# Reading a Nanobody Interface on a HEPN Domain Protein

The target is a HEPN domain-containing protein, shown here as a chain that may be only one domain of the whole. HEPN domains are small helical folds, and many of them act in RNA cleavage. The binder is a nanobody, a single antibody domain that reaches its target mainly through three loops, CDR1 to CDR3. Every structure and every verdict below is computed, and no experiment stands behind any of them.

Target sequence: MIKEFQYYINNNLVRKGSPDKIEAEALIKKAEGRIKFSIKTREINENTAPYIFEDIYECLREASQSLMSLKGYKPYSHEVIISFFKKFCNFEEQDVDTFNRYRILRNKTIYRGERVSSEKCKEALNFLVIFLPKIKKEFILQI

Starting nanobody sequence: EVQLVESGGGLVQAGGSLRLSCVASGITLEDRFMAWYRQPPGNERDWVATILDDLTGSADSVKGRFTVSRDNAKNTLYLQMNSLEPEDTATYYCWDFSNKIWGQGTLVTVSS

Structure prediction before any mutation:
Amino acid sequence: MIKEFQYYINNNLVRKGSPDKIEAEALIKKAEGRIKFSIKTREINENTAPYIFEDIYECLREASQSLMSLKGYKPYSHEVIISFFKKFCNFEEQDVDTFNRYRILRNKTIYRGERVSSEKCKEALNFLVIFLPKIKKEFILQI
Amino acid sequence: EVQLVESGGGLVQAGGSLRLSCVASGITLEDRFMAWYRQPPGNERDWVATILDDLTGSADSVKGRFTVSRDNAKNTLYLQMNSLEPEDTATYYCWDFSNKIWGQGTLVTVSS
Repeated sequence: MIKEFQYYINNNLVRKGSPDKIEAEALIKKAEGRIKFSIKTREINENTAPYIFEDIYECLREASQSLMSLKGYKPYSHEVIISFFKKFCNFEEQDVDTFNRYRILRNKTIYRGERVSSEKCKEALNFLVIFLPKIKKEFILQI
Repeated sequence: EVQLVESGGGLVQAGGSLRLSCVASGITLEDRFMAWYRQPPGNERDWVATILDDLTGSADSVKGRFTVSRDNAKNTLYLQMNSLEPEDTATYYCWDFSNKIWGQGTLVTVSS
């Protein structure tokens, strides 16, 4: 399902431009803001889980896209991010596969009306706590 | 001014335990997204453990041995390190994701 990165370039699903540190930093700040103002501020239950899950996913997506912006890539599809990870990053395959499963789940909620249980949302939150630091390491935010 | 100051490092025998502290000033640590990182000699900083509110996660290399915790009354982040191995030798740093600041680090040396 996930193609090599060149496929997405050839099919205009990612655009290459100049590295954009300002955009990359803005995306990281937006991701962190979701934690501070949305994810941390709500209790996970059956009513809140779909919305908190979306914010968890978007937090990870924005942090991941910041890595792409540092290299000048602008994705037009979320699956490009998975291909970018495989080509340019040293993440464990398990983590990449888990993020891809959450991308697929998010798409199912949009196209098939699938609901996100509180248990699945809590699993996603656990993943955020583990994977976001690894993305931040790749971002090279160590001062 | 926001500062993070790590302490509690030292020389310890393999199999031993240490507790590291990270005292914050200029910010309140309550409910913050904080982490411990470590830098082995001659290497890059590696993630060790994260705390977000009361939820924690840790790197596979330290899972089950290291525990991150927070004492809000003392404005202090802790890293309890058990069953230490020589490979845990590193300078340990605390990190605040929101302010993007590091402490100065505390050295842990684990002898075999």

Residues are numbered straight along each chain as shown, not by an antibody scheme.

## The site: greasy patches among lysines

The site lies mostly on the target's helices. Ile35, Leu125, Leu128, Val129, Leu132, Pro133 and Ile140 offer hydrophobic surface, while Lys36, Lys40, Lys134, Lys136 and Lys137 surround it with positive charge. Glu32 is a rare acidic spot.

In the starting model, the binder's Phe33 (CDR1) rests against target Ile35 and Leu132, and its Leu52 (CDR2) against Lys40 and Val129. The framework contributes Trp47, which covers Ile130, Pro133 and Lys134, and Asp46, which forms a salt bridge with Lys137.

## Phe97 and Leu52: one residue from each of two loops

Trial 1 asks what happens when an aromatic residue in CDR3 becomes a charged one. The mutation is p.Phe97Lys, and the old phenylalanine lies against target Lys136.

Prediction: the modelled interaction gets much weaker, and the parent sequence stays as it is. The model finds no placement it can trust, so there are no new contacts to read. A likely reason is charge, since the new lysine would sit close to a lysine of the target.

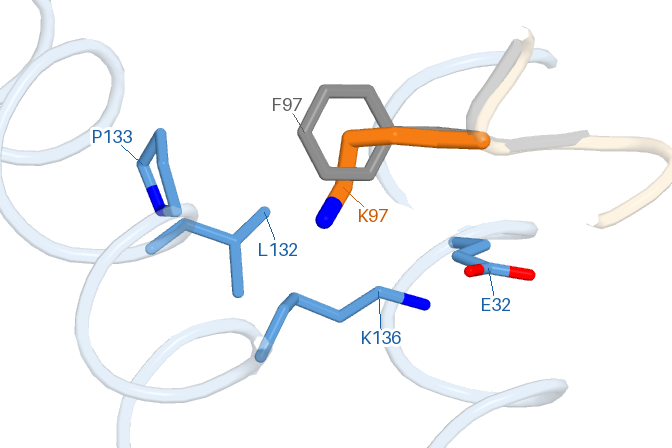
Close-up of p.Phe97Lys laid onto the parent's pose, old side chain gray, new one orange, with target Glu32, Leu132, Pro133 and Lys136 in blue. Throughout, dashed lines are the polar contacts of just the one model drawn; some don't hold up in repeat predictions, and the text doesn't count them.

Trial 2 turns to CDR2. Can a polar side chain stand in for a greasy one in p.Leu52Asn, where the leucine touches target Lys40 and Val129?

Prediction: the mutation is expected to weaken binding severely, and it is not kept. Again no reliable pose emerges. Asparagine is polar and probably a poor partner for a hydrophobic neighbor such as Val129.

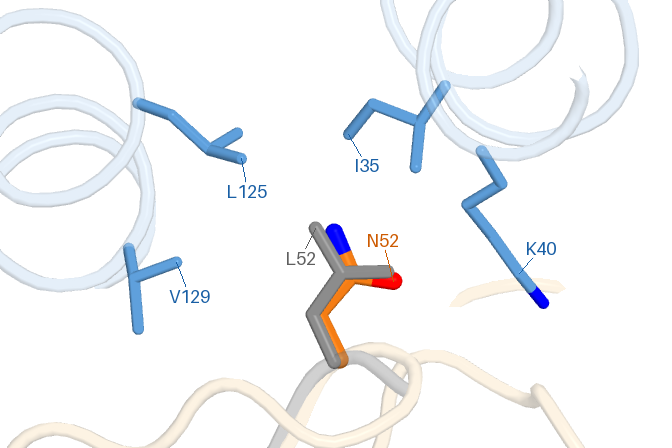
Close-up of p.Leu52Asn laid onto the parent's pose, with target Ile35, Lys40, Leu125 and Val129.

## CDR3 over Pro133, Lys136 and Ile140

Trial 3 returns to position 97 with a smaller hydrophobic residue, p.Phe97Val. Does the contact with target Lys136 need the full aromatic ring?

Prediction: this mutation is predicted to strengthen binding, and it enters the parent sequence. The whole pose shifts. Val97 touches Pro133 and Lys136, and its backbone hydrogen-bonds to Lys136. Phe33 gains Pro133, while Asp46 loses its salt bridge with Lys137. Perhaps the smaller side chain lets the loop settle closer, though with so much moving at once that is only an inference.

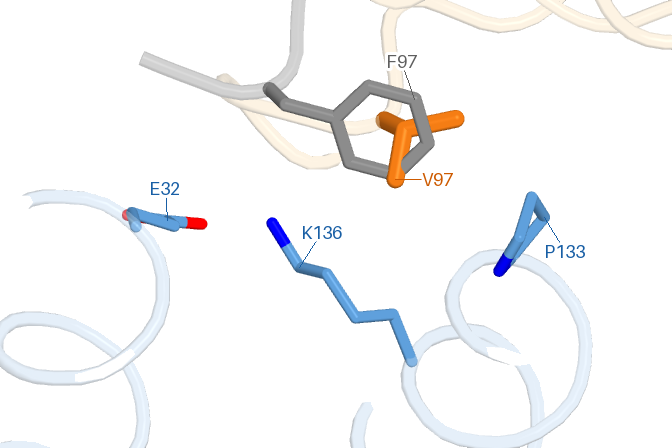
Close-up of p.Phe97Val, with target Glu32, Pro133 and Lys136.

Trial 4 shortens a neighbor in the same loop. In the new parent, Lys100 lies along target Phe139 and Ile140. What does p.Lys100Ser do?

Prediction: binding is expected to stay about the same, so the parent sequence is unchanged. Ser100 keeps Ile140 but loses Phe139, and the backbone of Ser98 gains a hydrogen bond to Lys136. The loss and the gain may roughly cancel.

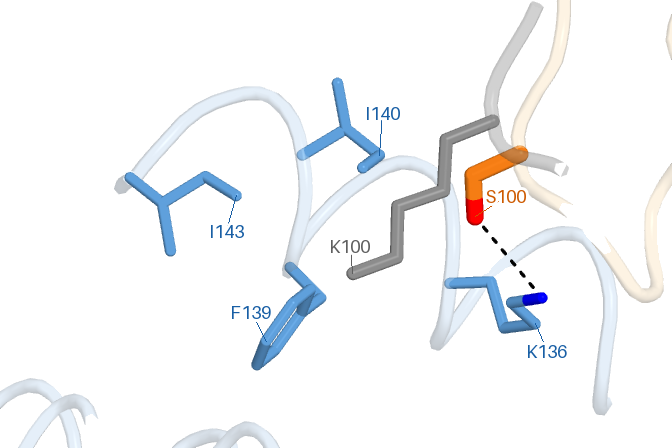
Close-up of p.Lys100Ser, with target Lys136, Phe139, Ile140 and Ile143.

## CDR1, from the hydrophobic patch to Lys40

Trial 5 swaps a rigid ring for a flexible chain, p.Phe33Met. The phenylalanine touches target Ile35, Leu128, Val129, Leu132 and Pro133. Can methionine serve the same patch?

Prediction: the modelled interaction gets stronger, and the mutation is carried forward. Met33 touches only Val129, Leu132 and Pro133, and Leu52 lets go of Ile35. A shorter contact list does not explain a gain, so the cause stays open.

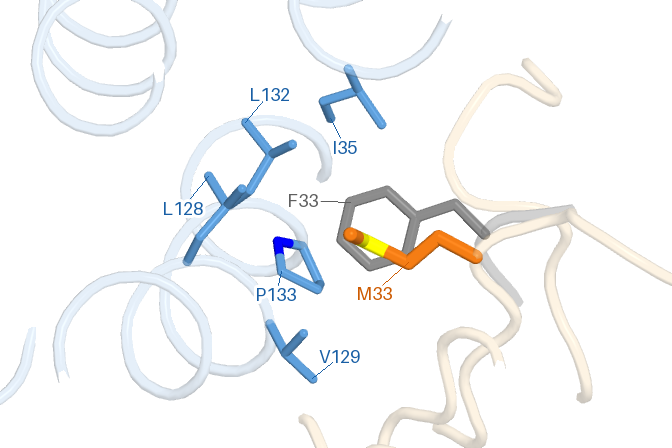
Close-up of p.Phe33Met, with target Ile35, Leu128, Val129, Leu132 and Pro133.

Trial 6 keeps the charge but lengthens the side chain. Asp31 pairs with target Lys40 through both a salt bridge and a backbone hydrogen bond. Does p.Asp31Glu matter?

Prediction: essentially no change in binding, and the parent sequence keeps Asp31. Glu31 holds the backbone hydrogen bond but not the salt bridge, which suggests that this charge pair adds little to the modelled interaction.

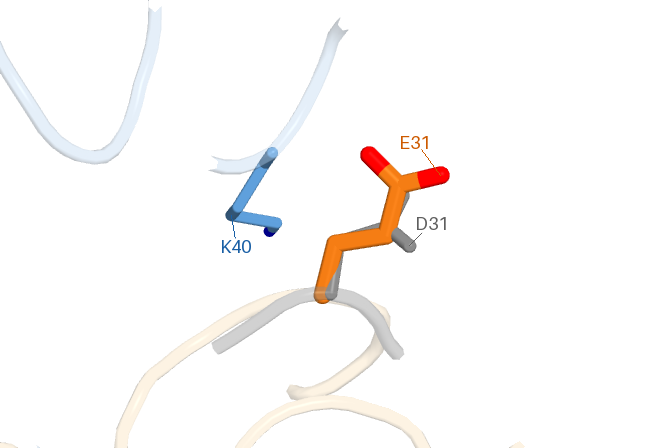
Close-up of p.Asp31Glu, with target Lys40.

## CDR1 and CDR3 facing the lysines

Trial 7 makes two mutations together, p.Arg32His and p.Lys100Ser. Arg32 comes only loosely near target Lys40, and Lys100 leans on Ile140. What follows when both are replaced?

Prediction: the pair is predicted to boost binding, and both mutations join the parent sequence. His32 makes no lasting contact, while Ser100 stays on Ile140 and hydrogen-bonds to Lys136. Less positive charge facing a lysine-rich surface is a plausible reason. The credit cannot be divided: serine at 100 made little difference before Met33 was present, and histidine at 32 is never tried alone.

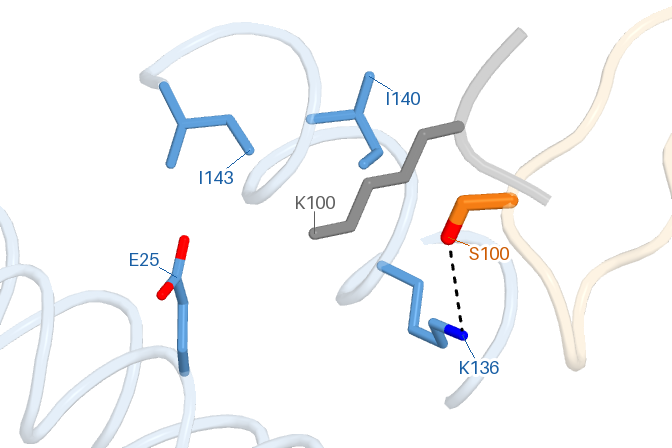
Close-up of p.Lys100Ser from the double mutant, with target Glu25, Lys136, Ile140 and Ile143.

Trial 8 puts the aromatic ring back at position 97, now among changed neighbors. Val97 touches target Pro133 and Lys136 and has its backbone hydrogen bond to Lys136. What does p.Val97Phe do here?

Prediction: the modelled interaction gets much stronger, and Phe97 is carried forward. It reaches Glu32, Ile35, Leu132, Pro133 and Lys136, and Met33 gains Ile35 and Leu128. Asp31 loses both its links to Lys40. The larger hydrophobic ring probably covers more of the patch than valine can.

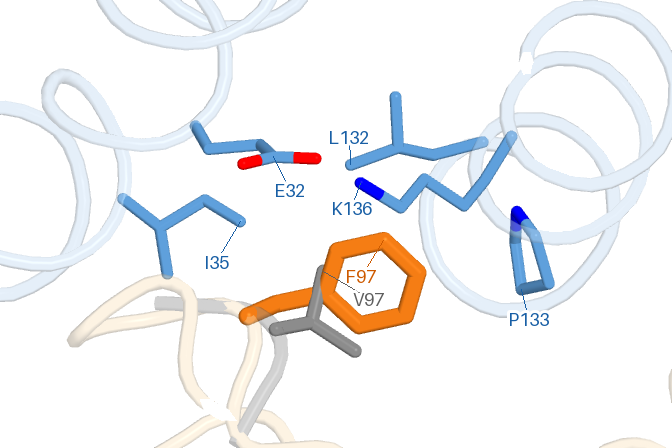
Close-up of p.Val97Phe, the old binder laid onto the new pose, with target Glu32, Ile35, Leu132, Pro133 and Lys136.

## The middle of CDR2 and the tip of CDR3

Trial 9 revisits Leu52, which now touches target Lys40, Leu125 and Val129. Can p.Leu52Pro, still nonpolar but far more rigid, hold that place?

Prediction: the mutation is predicted to diminish binding drastically, and it is dropped. The model gives no dependable pose. Proline restricts the backbone, so it may disturb the shape of the loop.

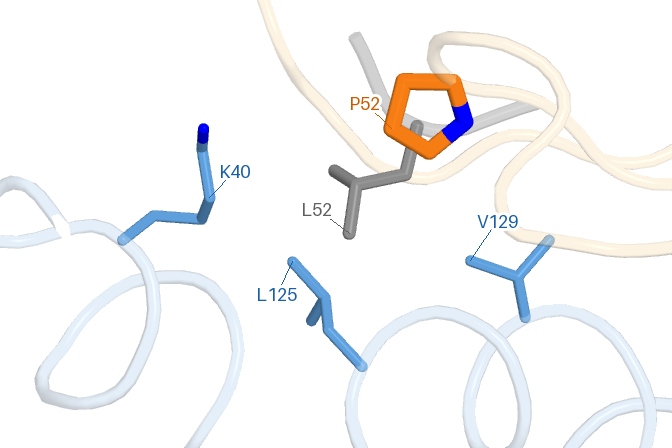
Close-up of p.Leu52Pro laid onto the parent's pose, with target Lys40, Leu125 and Val129.

Trial 10 asks whether position 97 needs a ring or simply a long hydrophobic side chain. The mutation is p.Phe97Met, and the phenylalanine spans Glu32, Ile35, Leu132, Pro133 and Lys136 of the target.

Prediction: the modelled interaction gets weaker, and Phe97 stays. Met97 keeps only Leu132 and Pro133. Its slimmer chain likely covers less of the surface than the ring.

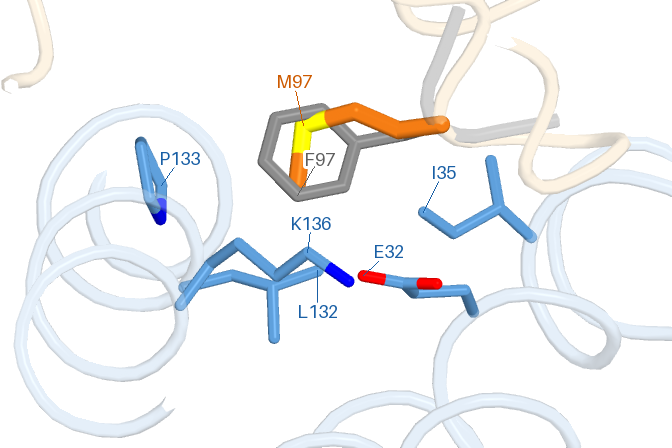
Close-up of p.Phe97Met, with target Glu32, Ile35, Leu132, Pro133 and Lys136.

Trial 11 moves one residue along. Ser98 only grazes target Ile35 and Lys36. Could p.Ser98Arg make more of that spot?

Prediction: it is expected to weaken binding, and the parent sequence stands. Arg98 does lie against Lys36, but that brings two positive charges together, a likely cost. Phe97 also loses Ile35, and Met33 loses Leu128.

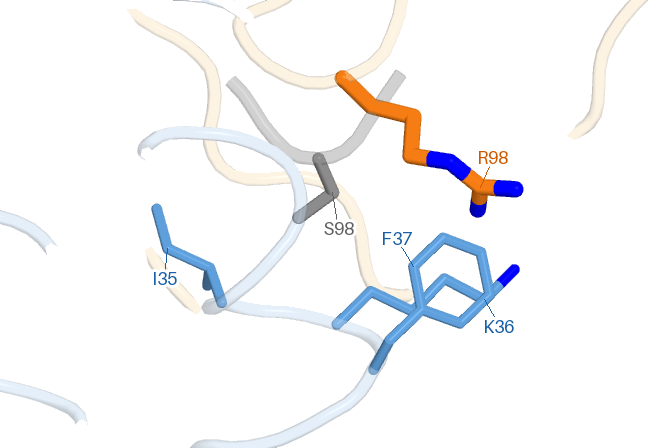
Close-up of p.Ser98Arg, with target Ile35, Lys36 and Phe37.

## The rim and the center

Trial 12 combines two mutations at the rim, p.Asp31Ala and p.Thr56Leu. Asp31 has only a faint contact with target Lys40, and Thr56 an equally faint one with Asn126 and Val129. Does either residue count?

Prediction: the pair leaves binding about level, and neither mutation is kept. Ala31 still skims Lys40, and Leu56 skims Val129. Such light contacts probably carry little weight, though a pair could hide small opposing effects.

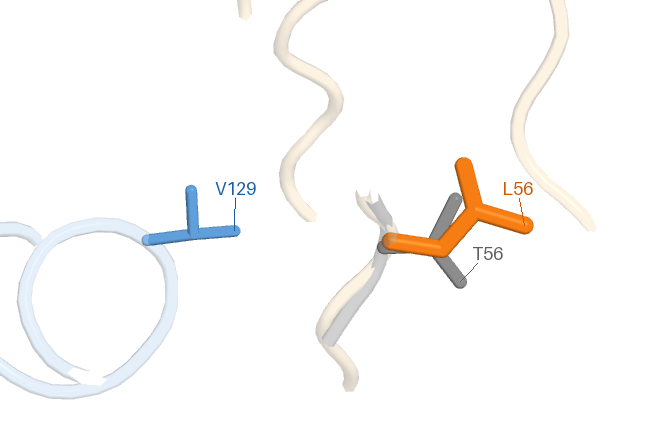
Close-up of p.Thr56Leu from the double mutant, with target Val129.

Trial 13 tests another aliphatic residue at the center, p.Phe97Leu, against the same five target contacts listed for Phe97 in trial 10. Is leucine enough?

Prediction: the mutation is predicted to weaken binding by a wide margin, and Phe97 remains. Leu97 holds Pro133 and Lys136 and gains a backbone hydrogen bond to Lys136, but it gives up Glu32, Ile35 and Leu132. New hydrogen bonds from Asp31 and Ser100 do not make up for this. The smaller, ringless side chain probably fills the site less well.

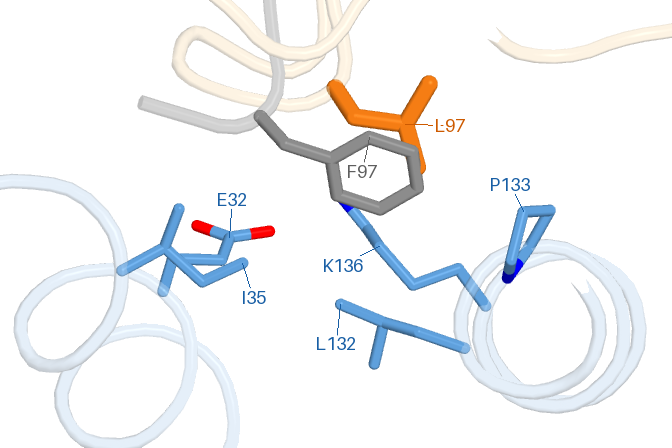
Close-up of p.Phe97Leu, with target Glu32, Ile35, Leu132, Pro133 and Lys136.

Trial 14 removes the charge at position 31 on its own, with p.Asp31Ser. Does the light touch on target Lys40 depend on it?

Prediction: no real difference in binding, and the parent sequence keeps Asp31. Ser31 brushes Lys40 much as before, so the charge seems to matter little here.

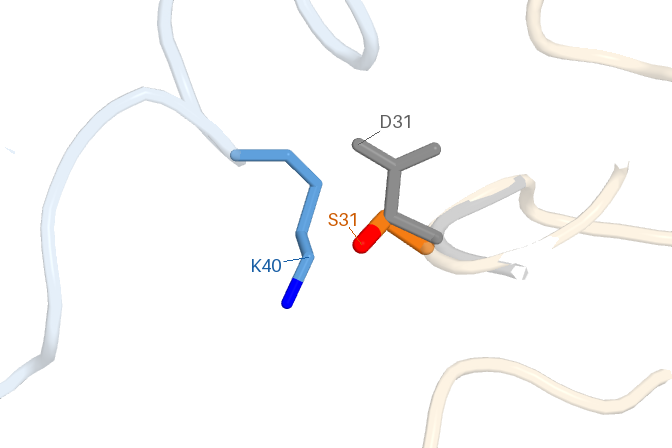
Close-up of p.Asp31Ser, with target Lys40.

Trial 15 offers position 98 an aromatic ring, p.Ser98Phe, where the serine only skirts target Ile35 and Lys36. Does a second ring beside Phe97 help?

Prediction: the modelled interaction gets weaker, and Ser98 stays. Phe98 settles on Ile35 and Lys36, yet Met33 loses Val129 and Pro133, and Tyr37 loses Lys136. The added bulk may push better-placed neighbors aside.

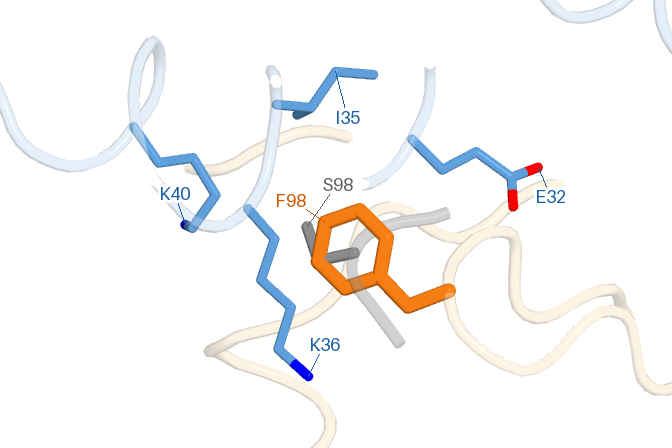
Close-up of p.Ser98Phe, with target Glu32, Ile35, Lys36 and Lys40.

## The complete interface

The best design overall is the parent sequence set by trial 8. It differs from the start by p.Arg32His, p.Phe33Met and p.Lys100Ser, with Phe97 back in place, and it is predicted to bind far better than the starting nanobody.

Final nanobody sequence: EVQLVESGGGLVQAGGSLRLSCVASGITLEDHMMAWYRQPPGNERDWVATILDDLTGSADSVKGRFTVSRDNAKNTLYLQMNSLEPEDTATYYCWDFSNSIWGQGTLVTVSS

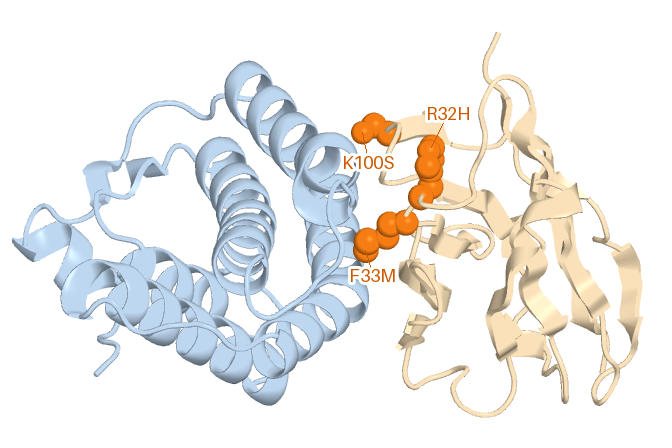
The whole final complex, target pale blue and binder pale orange, with the side chains that differ from the start as orange spheres.

## What this target wants from a binder

The predictions favor a hydrophobic core ringed by modest polar contacts. At position 97 they favor phenylalanine, which spans Ile35, Leu132 and Pro133, over valine, methionine or leucine in the later backgrounds. The preference depends on context, because valine did better than phenylalanine in the starting one. Position 33 favors methionine over phenylalanine, for reasons the contacts leave unclear. Position 52 favors leucine, with both asparagine and proline predicted to be very harmful.

Near the lysines, the predictions warn against added positive charge, as with lysine at 97 and arginine at 98. Serine at 100 and histidine at 32 look good as a pair, with their separate shares unknown. Position 98 is best left small, since phenylalanine is unfavorable there too. Position 31 is tolerant, and its charge seems dispensable.

The final model also shows Asp46 in a salt bridge with Lys137 and Asp53 in one with Lys40. Acidic residues suit those lysines chemically, but neither position was varied, so their importance remains untested.